# Nanobody variants at a helix-and-loop surface of MqsR

The nanobody covers a patch of the bacterial mRNA interferase MqsR where helices meet strands and a proline-containing loop. This surface offers small nonpolar side chains, exposed backbone, histidines and several charged residues.

Target sequence: MAGKRKPTYDLEAFKAAFSTLKKLAVTGTALRSAATLGFGRAEIVGTIQTMRREHFYKSMTAHADSRLWQDVYHVPSPVGVLYVKFTADAVTEFLLLSFKEKDDE

Starting nanobody (VHH) sequence: EVQLVESGGGLVQPGGSLTLSCAASGFISSLDPMAWYRQAPGKKRELVAGILGVGTTHYMDSVKGRFTISRDNAKNSVYLQMNSLRAEDTAVYYCATDITRGGRSTRVWGQGTLVTVSS

Predicted complex (target, then binder):
Amino acid sequence: MAGKRKPTYDLEAFKAAFSTLKKLAVTGTALRSAATLGFGRAEIVGTIQTMRREHFYKSMTAHADSRLWQDVYHVPSPVGVLYVKFTADAVTEFLLLSFKEKDDE
Amino acid sequence: EVQLVESGGGLVQPGGSLTLSCAASGFISSLDPMAWYRQAPGKKRELVAGILGVGTTHYMDSVKGRFTISRDNAKNSVYLQMNSLRAEDTAVYYCATDITRGGRSTRVWGQGTLVTVSS
Repeated sequence: MAGKRKPTYDLEAFKAAFSTLKKLAVTGTALRSAATLGFGRAEIVGTIQTMRREHFYKSMTAHADSRLWQDVYHVPSPVGVLYVKFTADAVTEFLLLSFKEKDDE
Repeated sequence: EVQLVESGGGLVQPGGSLTLSCAASGFISSLDPMAWYRQAPGKKRELVAGILGVGTTHYMDSVKGRFTISRDNAKNSVYLQMNSLRAEDTAVYYCATDITRGGRSTRVWGQGTLVTVSS
């Protein structure tokens, strides 16, 4: 599994792509994890808009495709620090893969 | 160092209203989240309401429509307007925020302010 300490994707482009409820492209897993925190699509979009470069944690390759990078951010929120992961998508520009509490480990 | 100080708690009858205030000393980014939690005796501390720097709000189901969170970034303050108070709202209310420095986020809590809803 390759990883790096620089973002693969432009954060401002990601935030612009998911600036409204209609534009948000999110996996069922990420949506379900967010729902356990009481976060619906509006809260997810709002959280994305608060993301800053200093929240960046790492970029890593996808297990199934070493050409596809995933950017991970640790994002403060009212419920605690969140693990937010996204990747590129040919149809939606980006796809939100994870939105859950950050594990301490 | 950031410190949070809550105020506005007190004794109120069911159906009454209170406004809680939380003033922050020290630097807080306008993008940092702010939240109100509460803890009743013998219960876990639970999130009541949160506000993101972009203004998006989040409420626990039992307070939706009754409580309103707001913030004044110029005063480094967050407020909780509580209307239609019920006995189950009795708790110590805590203000919280997360501060990010050097890529690490740390939660900061206030001392708490007691709200008692009783006939």

All structures are computer models, and all effects on binding are predicted from them rather than measured. Residues are numbered sequentially along each chain, not by an antibody scheme. Every mutation is in the nanobody, and each variant is compared with the template, the best design up to that point.

## 1. Ser29→Asp, His58→Phe and Thr100→His

Together, Ser29→Asp, His58→Phe and Thr100→His are predicted to destabilize the complex. In the template, CDR1 Ser29 grazes target Arg52, and CDR3 Thr100 rests on target Glu54 and His55. CDR2 His58 hydrogen-bonds to the backbone of target Gly38, which phenylalanine cannot do. The variant has no reliable modelled pose, and no single mutation can be blamed. The starting design remains the template.

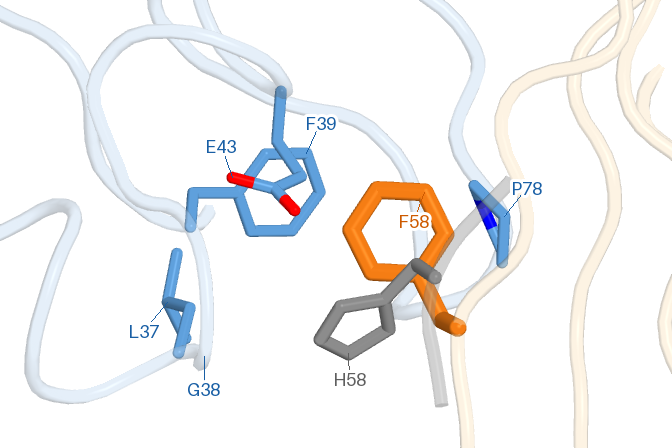
His58→Phe is shown with the old side chain in gray, the new one in orange, and target residues including Gly38, Phe39 and Pro78 in blue. In every panel, a dashed line is a polar contact in that particular model; the description keeps to bonds found in a majority of the models.

## 2. Pro33→Tyr, Thr100→Tyr and Arg107→Ser

Predicted affinity falls with Pro33→Tyr, Thr100→Tyr and Arg107→Ser. CDR1 Pro33 lies against target Pro76, Ser77 and Pro78, while CDR3 Arg107 hydrogen-bonds to the backbone of that stretch. Tyrosines may crowd the sites that compact Pro33 and Thr100 occupy, but the variant's placement is uncertain and the effects cannot be separated.

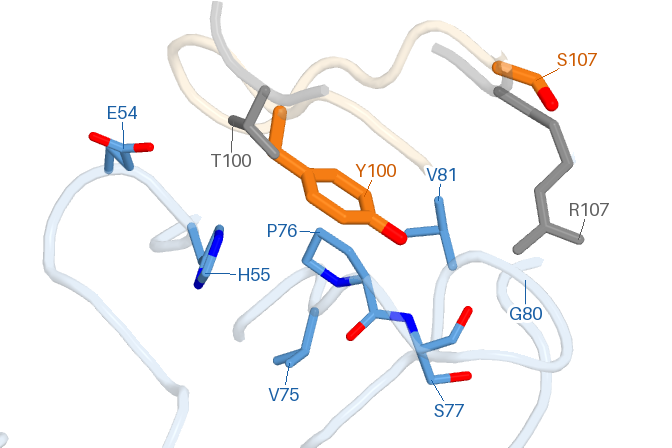
Thr100→Tyr and Arg107→Ser are overlaid on the template's pose near target Glu54, His55, Pro76 and Ser77.

## 3. His58→Lys

His58→Lys alone is computed to be unfavorable. Besides forming its hydrogen bond, the histidine ring sits against target Gly38 and Phe39. Lysine can also donate a hydrogen bond, but its flexible chain may replace the flat ring poorly. Its own contacts cannot be assigned with confidence.

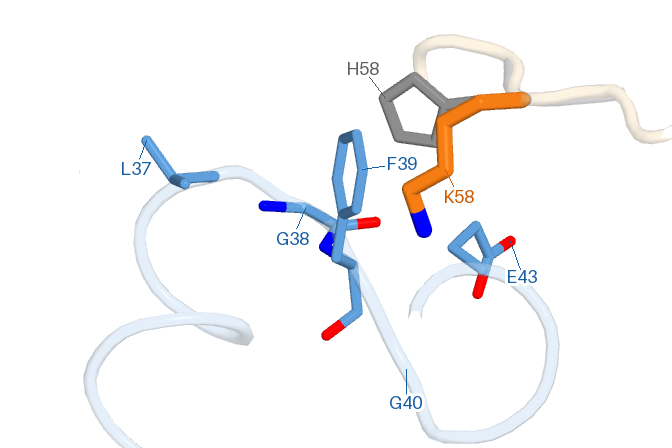
His58→Lys is superimposed on the template's pose beside target Gly38, Phe39 and Glu43.

## 4. Ile51→Val, Gly53→Tyr and Gly103→Lys

With Ile51→Val and Gly53→Tyr in CDR2 and Gly103→Lys in CDR3, predicted affinity decreases. The original residues only brush target Pro78, Thr50 and Glu54, respectively, and the variant has no dependable pose, so contacts do not explain the result. Replacing glycines may restrict loop conformations or add bulk where there is little room.

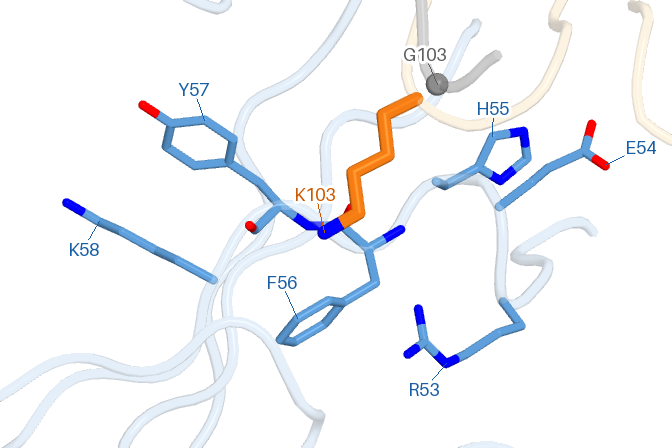
Gly103→Lys is laid onto the template's pose near target Glu54, His55 and Phe56.

## 5. Arg107→Ser

On its own, Arg107→Ser is predicted to destabilize the complex. The arginine hydrogen-bonds to the backbone of target Ser77 and Pro78, and serine is probably too short to reach, although the new arrangement is unresolved. This mutation may therefore account for some of the loss in variant 2.

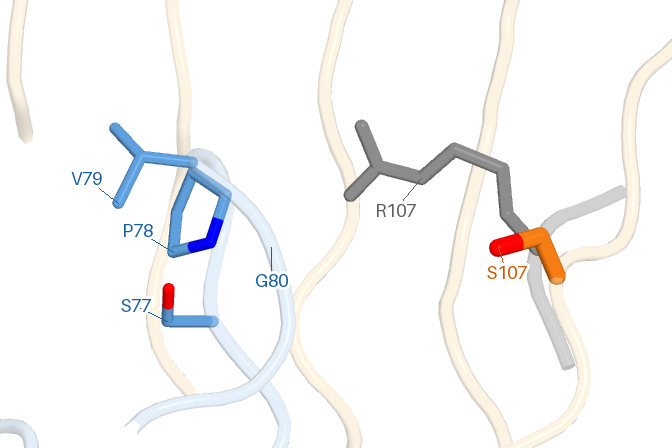
Arg107→Ser appears beside the target loop from Ser77 to Gly80.

## 6. Asp32→Thr

Predicted affinity falls when CDR1 carries Asp32→Thr. The aspartate forms a salt bridge with target Arg52, which neutral threonine cannot reproduce. No trustworthy pose emerges, but loss of the charge pair is the simplest explanation.

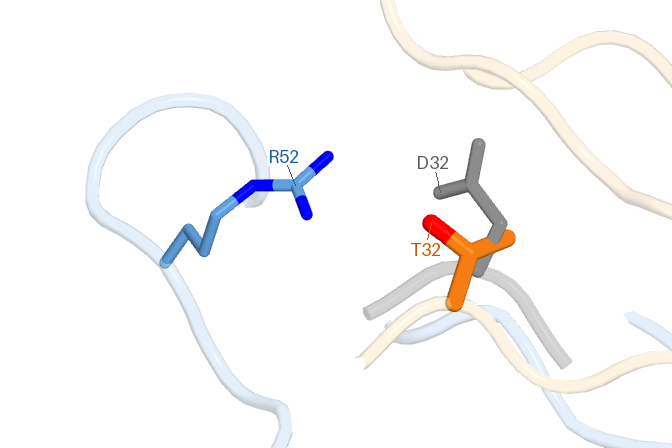
Asp32→Thr is shown with target Arg52.

## 7. His58→Arg

His58→Arg is computed to be unfavorable, and the model does not settle where the arginine lies. As with lysine, a long cationic side chain replaces the ring that meets target Gly38 and Phe39. The two results suggest that hydrogen-bond donors alone are not enough here, and that shape or charge also matters.

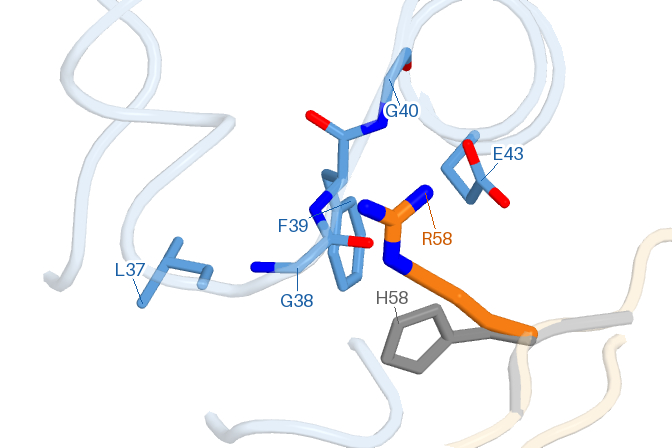
His58→Arg is overlaid on the template's pose near target Gly38, Phe39 and Glu43.

## 8. Asp98→Lys

The CDR3 charge reversal Asp98→Lys decreases predicted affinity. Asp98 touches target Pro76 and has no salt bridge to the target. Lysine, which cannot be placed reliably, may be too long for the site or may disturb the conformation of CDR3.

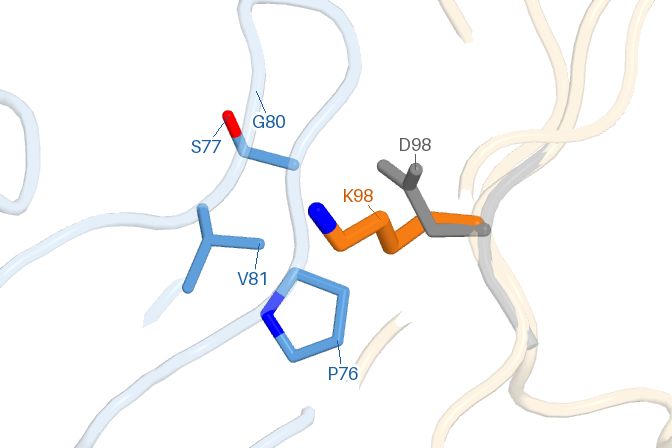
Asp98→Lys is set onto the template's pose with target Pro76, Ser77, Gly80 and Val81.

## 9. Ser29→Gln, His58→Gly and Arg107→Tyr

Combining Ser29→Gln, His58→Gly and Arg107→Tyr is predicted to destabilize the complex. Ser29 has little contact to lose, whereas the other mutations remove side chains that hydrogen-bond to the target backbone at Gly38, Ser77 and Pro78. Those losses are plausible causes, though the variant's geometry is uncertain. The starting design is still the template.

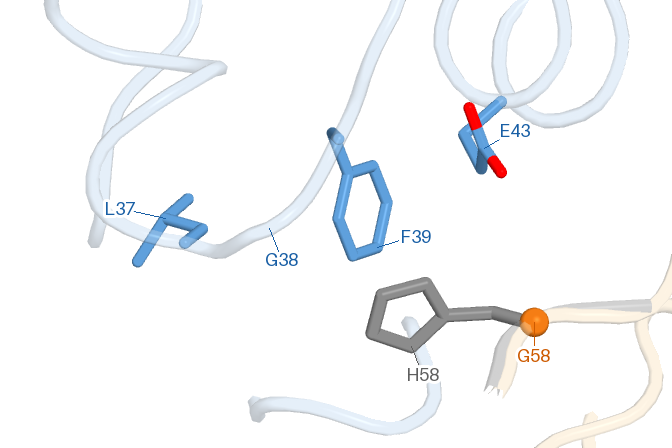
His58→Gly is superimposed on the template's pose beside target Leu37, Gly38, Phe39 and Glu43.

## 10. Leu52→Gly

Predicted affinity rises with Leu52→Gly in CDR2. Leucine lies against target Gly46 and Pro78, whereas glycine only skims Pro78.

Contacts also shift elsewhere. Nanobody Ala35 and Leu47 leave target Pro78, and framework Tyr37 loses its hydrogen bond to that residue's backbone. In exchange, nanobody His58 reaches target Val79, Asp98 reaches target Val81, and Gly102 forms a backbone-to-backbone hydrogen bond with target Glu54. Removing the leucine seems to let the nanobody reseat with CDR3 more closely engaged, so a side chain that makes contacts is not necessarily an asset. This variant becomes the template.

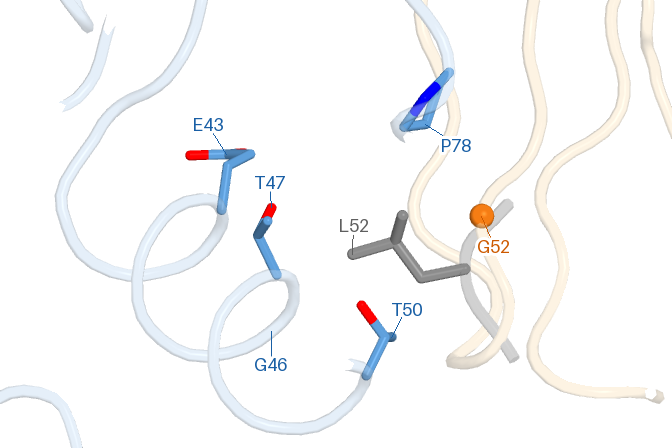
Leu52→Gly is shown among target Gly46, Thr47, Thr50 and Pro78.

## 11. Ser29→Gln, Val54→Tyr and Asp98→Gln

The set Ser29→Gln, Val54→Tyr and Asp98→Gln is computed to be strongly unfavorable. In the template, Ser29 is at the fringe of target Arg52, CDR2 Val54 sits on target Gly46, and Asp98 meets target Pro76 and Val81. Tyrosine may be too large against the helix at Gly46, and glutamine changes both length and charge at position 98. Without a credible pose, the cause remains open.

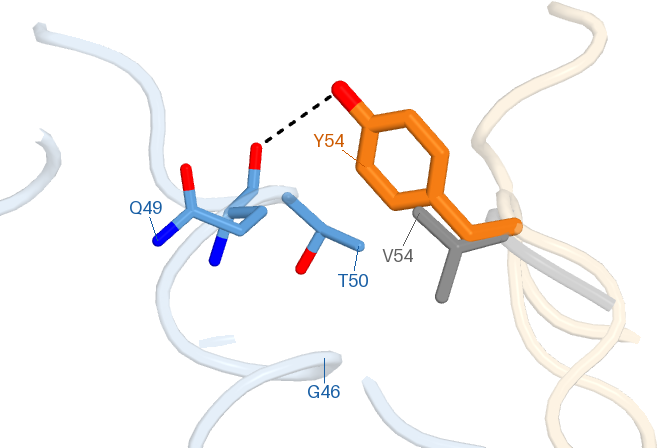
Val54→Tyr appears with target Gly46, Gln49 and Thr50.

## 12. Thr100→Trp

Thr100→Trp makes predicted affinity fall sharply. In this template the threonine fits against target His55 and Pro76. The variant yields no convincing pose, but the indole is probably too bulky for the space. This reading agrees with variants 1 and 2, where histidine and tyrosine occupy the position alongside other mutations.

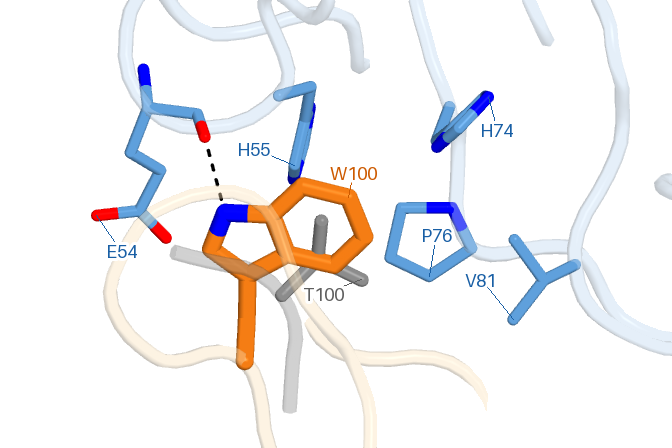
Thr100→Trp is shown near target His55, His74, Pro76 and Val81.

## 13. Ser105→Phe

Ser105→Phe in CDR3 is predicted to destabilize the complex greatly. Serine contacts target Val81, a nonpolar partner that could in principle suit phenylalanine. The ring's position is undetermined, but its size may prevent the close approach that serine allows.

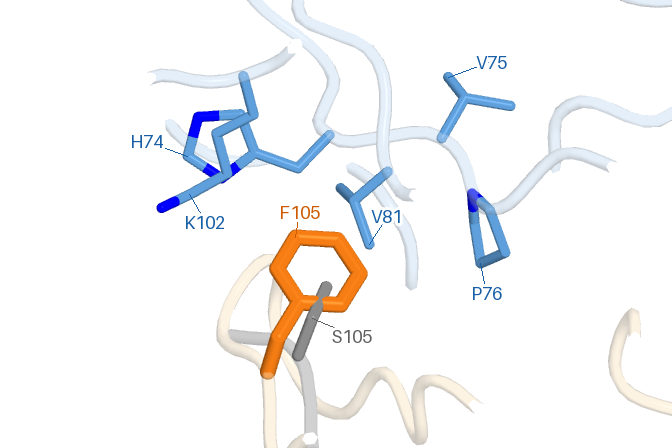
Ser105→Phe is drawn with target His74, Pro76, Val81 and Lys102.

## 14. Asp98→Gly

Predicted affinity decreases steeply with Asp98→Gly. The mutation removes the side chain lying against target Pro76 and Val81 and may also loosen CDR3, though no well-defined pose confirms this. Since lysine also fares poorly, as does the variant containing glutamine, aspartate's size or charge appears to suit this position.

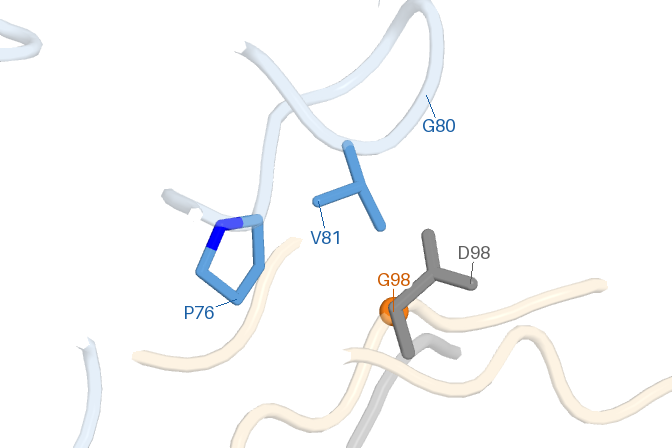
Asp98→Gly is shown beside target Pro76, Gly80 and Val81.

## 15. Val54→Ala, His58→Tyr and Thr100→Val

Together, Val54→Ala, His58→Tyr and Thr100→Val are predicted to stabilize the complex greatly. Ala54 keeps the contact with target Gly46 using a smaller side chain. Tyr58 rests on target Val79, giving up the histidine's contacts with Phe39 and Pro78. Val100 retains target His55 and Pro76 and adds His74 and Val81, while nanobody Asp98 loses contact with Pro76.

Valine resembles threonine in shape but has a methyl in place of the hydroxyl, which plausibly suits these rings and nonpolar side chains. No mutation is tested alone, however, so the gain belongs to the set. All three pass into the new template.

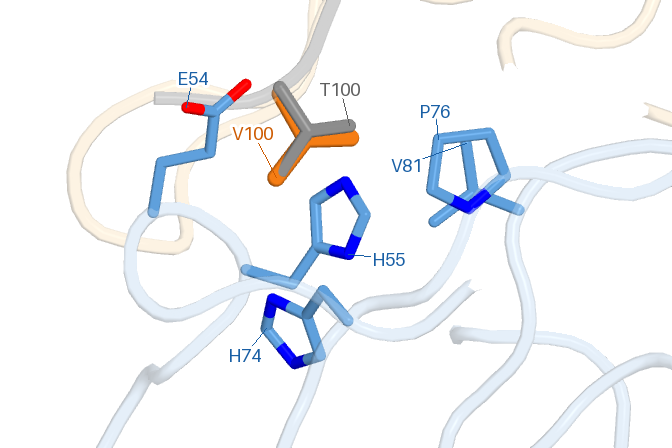
Thr100→Val is shown among target His55, His74, Pro76 and Val81.

## 16. Gly52→Leu, Ala54→Ser and Tyr58→Val

The combination of Gly52→Leu, Ala54→Ser and Tyr58→Val is computed to be highly unfavorable. Leu52 contacts target Gly46, Thr47 and Pro78, Ser54 adds a hydrogen bond to the Gly46 backbone, and Val58 meets target Phe39 and Pro78 instead of Val79. Nanobody Ala35 and Tyr37 return to target Pro78, and Leu31 gains contact with target Arg52.

Meanwhile, nanobody Leu47 leaves target Val79, and Gly103 loses its backbone hydrogen bonds with target Glu54 and Phe56. This resembles variant 10 in reverse and suggests that the CDR3 backbone pairing outweighs the added contacts, although leucine's share is not isolated. The template is unchanged.

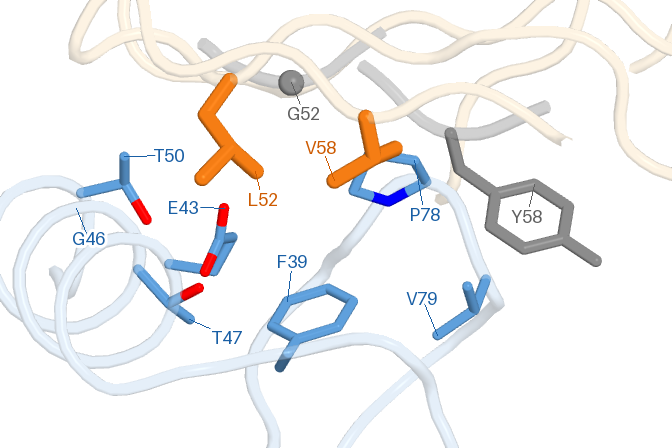
Gly52→Leu and Tyr58→Val appear with target Phe39, Gly46, Thr47, Pro78 and Val79.

## The final design and what the predictions favor

Variant 15 is the best design overall, carrying Leu52→Gly, Val54→Ala, His58→Tyr and Thr100→Val. Its predicted affinity is far above that of the starting design, and its interface is modelled with moderate confidence.

Final nanobody sequence: EVQLVESGGGLVQPGGSLTLSCAASGFISSLDPMAWYRQAPGKKRELVAGIGGAGTTYYMDSVKGRFTISRDNAKNSVYLQMNSLRAEDTAVYYCATDIVRGGRSTRVWGQGTLVTVSS

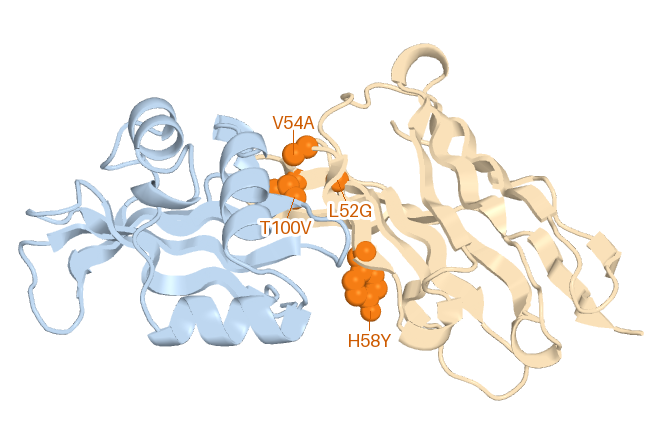
The whole final complex is shown with the target in pale blue, the nanobody in pale orange, and side chains that differ from the start as orange spheres.

The predictions favor a CDR3 that lies close against MqsR. In the best design, compact, nonpolar Val100 sits among target His55, His74, Pro76 and Val81, with short Asp98 and Ser105 also against Val81. The backbone of nanobody Gly102 pairs with target Glu54, and that of Gly103 hydrogen-bonds to target Glu54, Phe56 and His74. Nanobody Arg104 lies near target Arg5, a possible repulsion that no variant tests.

Outside CDR3, the predictions favor an acidic residue at position 32 opposite target Arg52, and glycine over leucine at 52. The best design also places Pro33 on target Pro76 and Ser77, small Ala54 on target Gly46, Thr56 on target Glu43 and Pro78, and Leu47 and Tyr58 on target Val79, although their separate contributions are unknown.

The predictions argue against large aromatic side chains at nanobody positions 100 and 105, and against lysine or glycine at 98. In the starting design they also disfavor long cationic side chains at 58 and shortening Arg107 to serine. Overall, they favor side chains small enough to let CDR3 meet the target backbone, even at the cost of contacts elsewhere.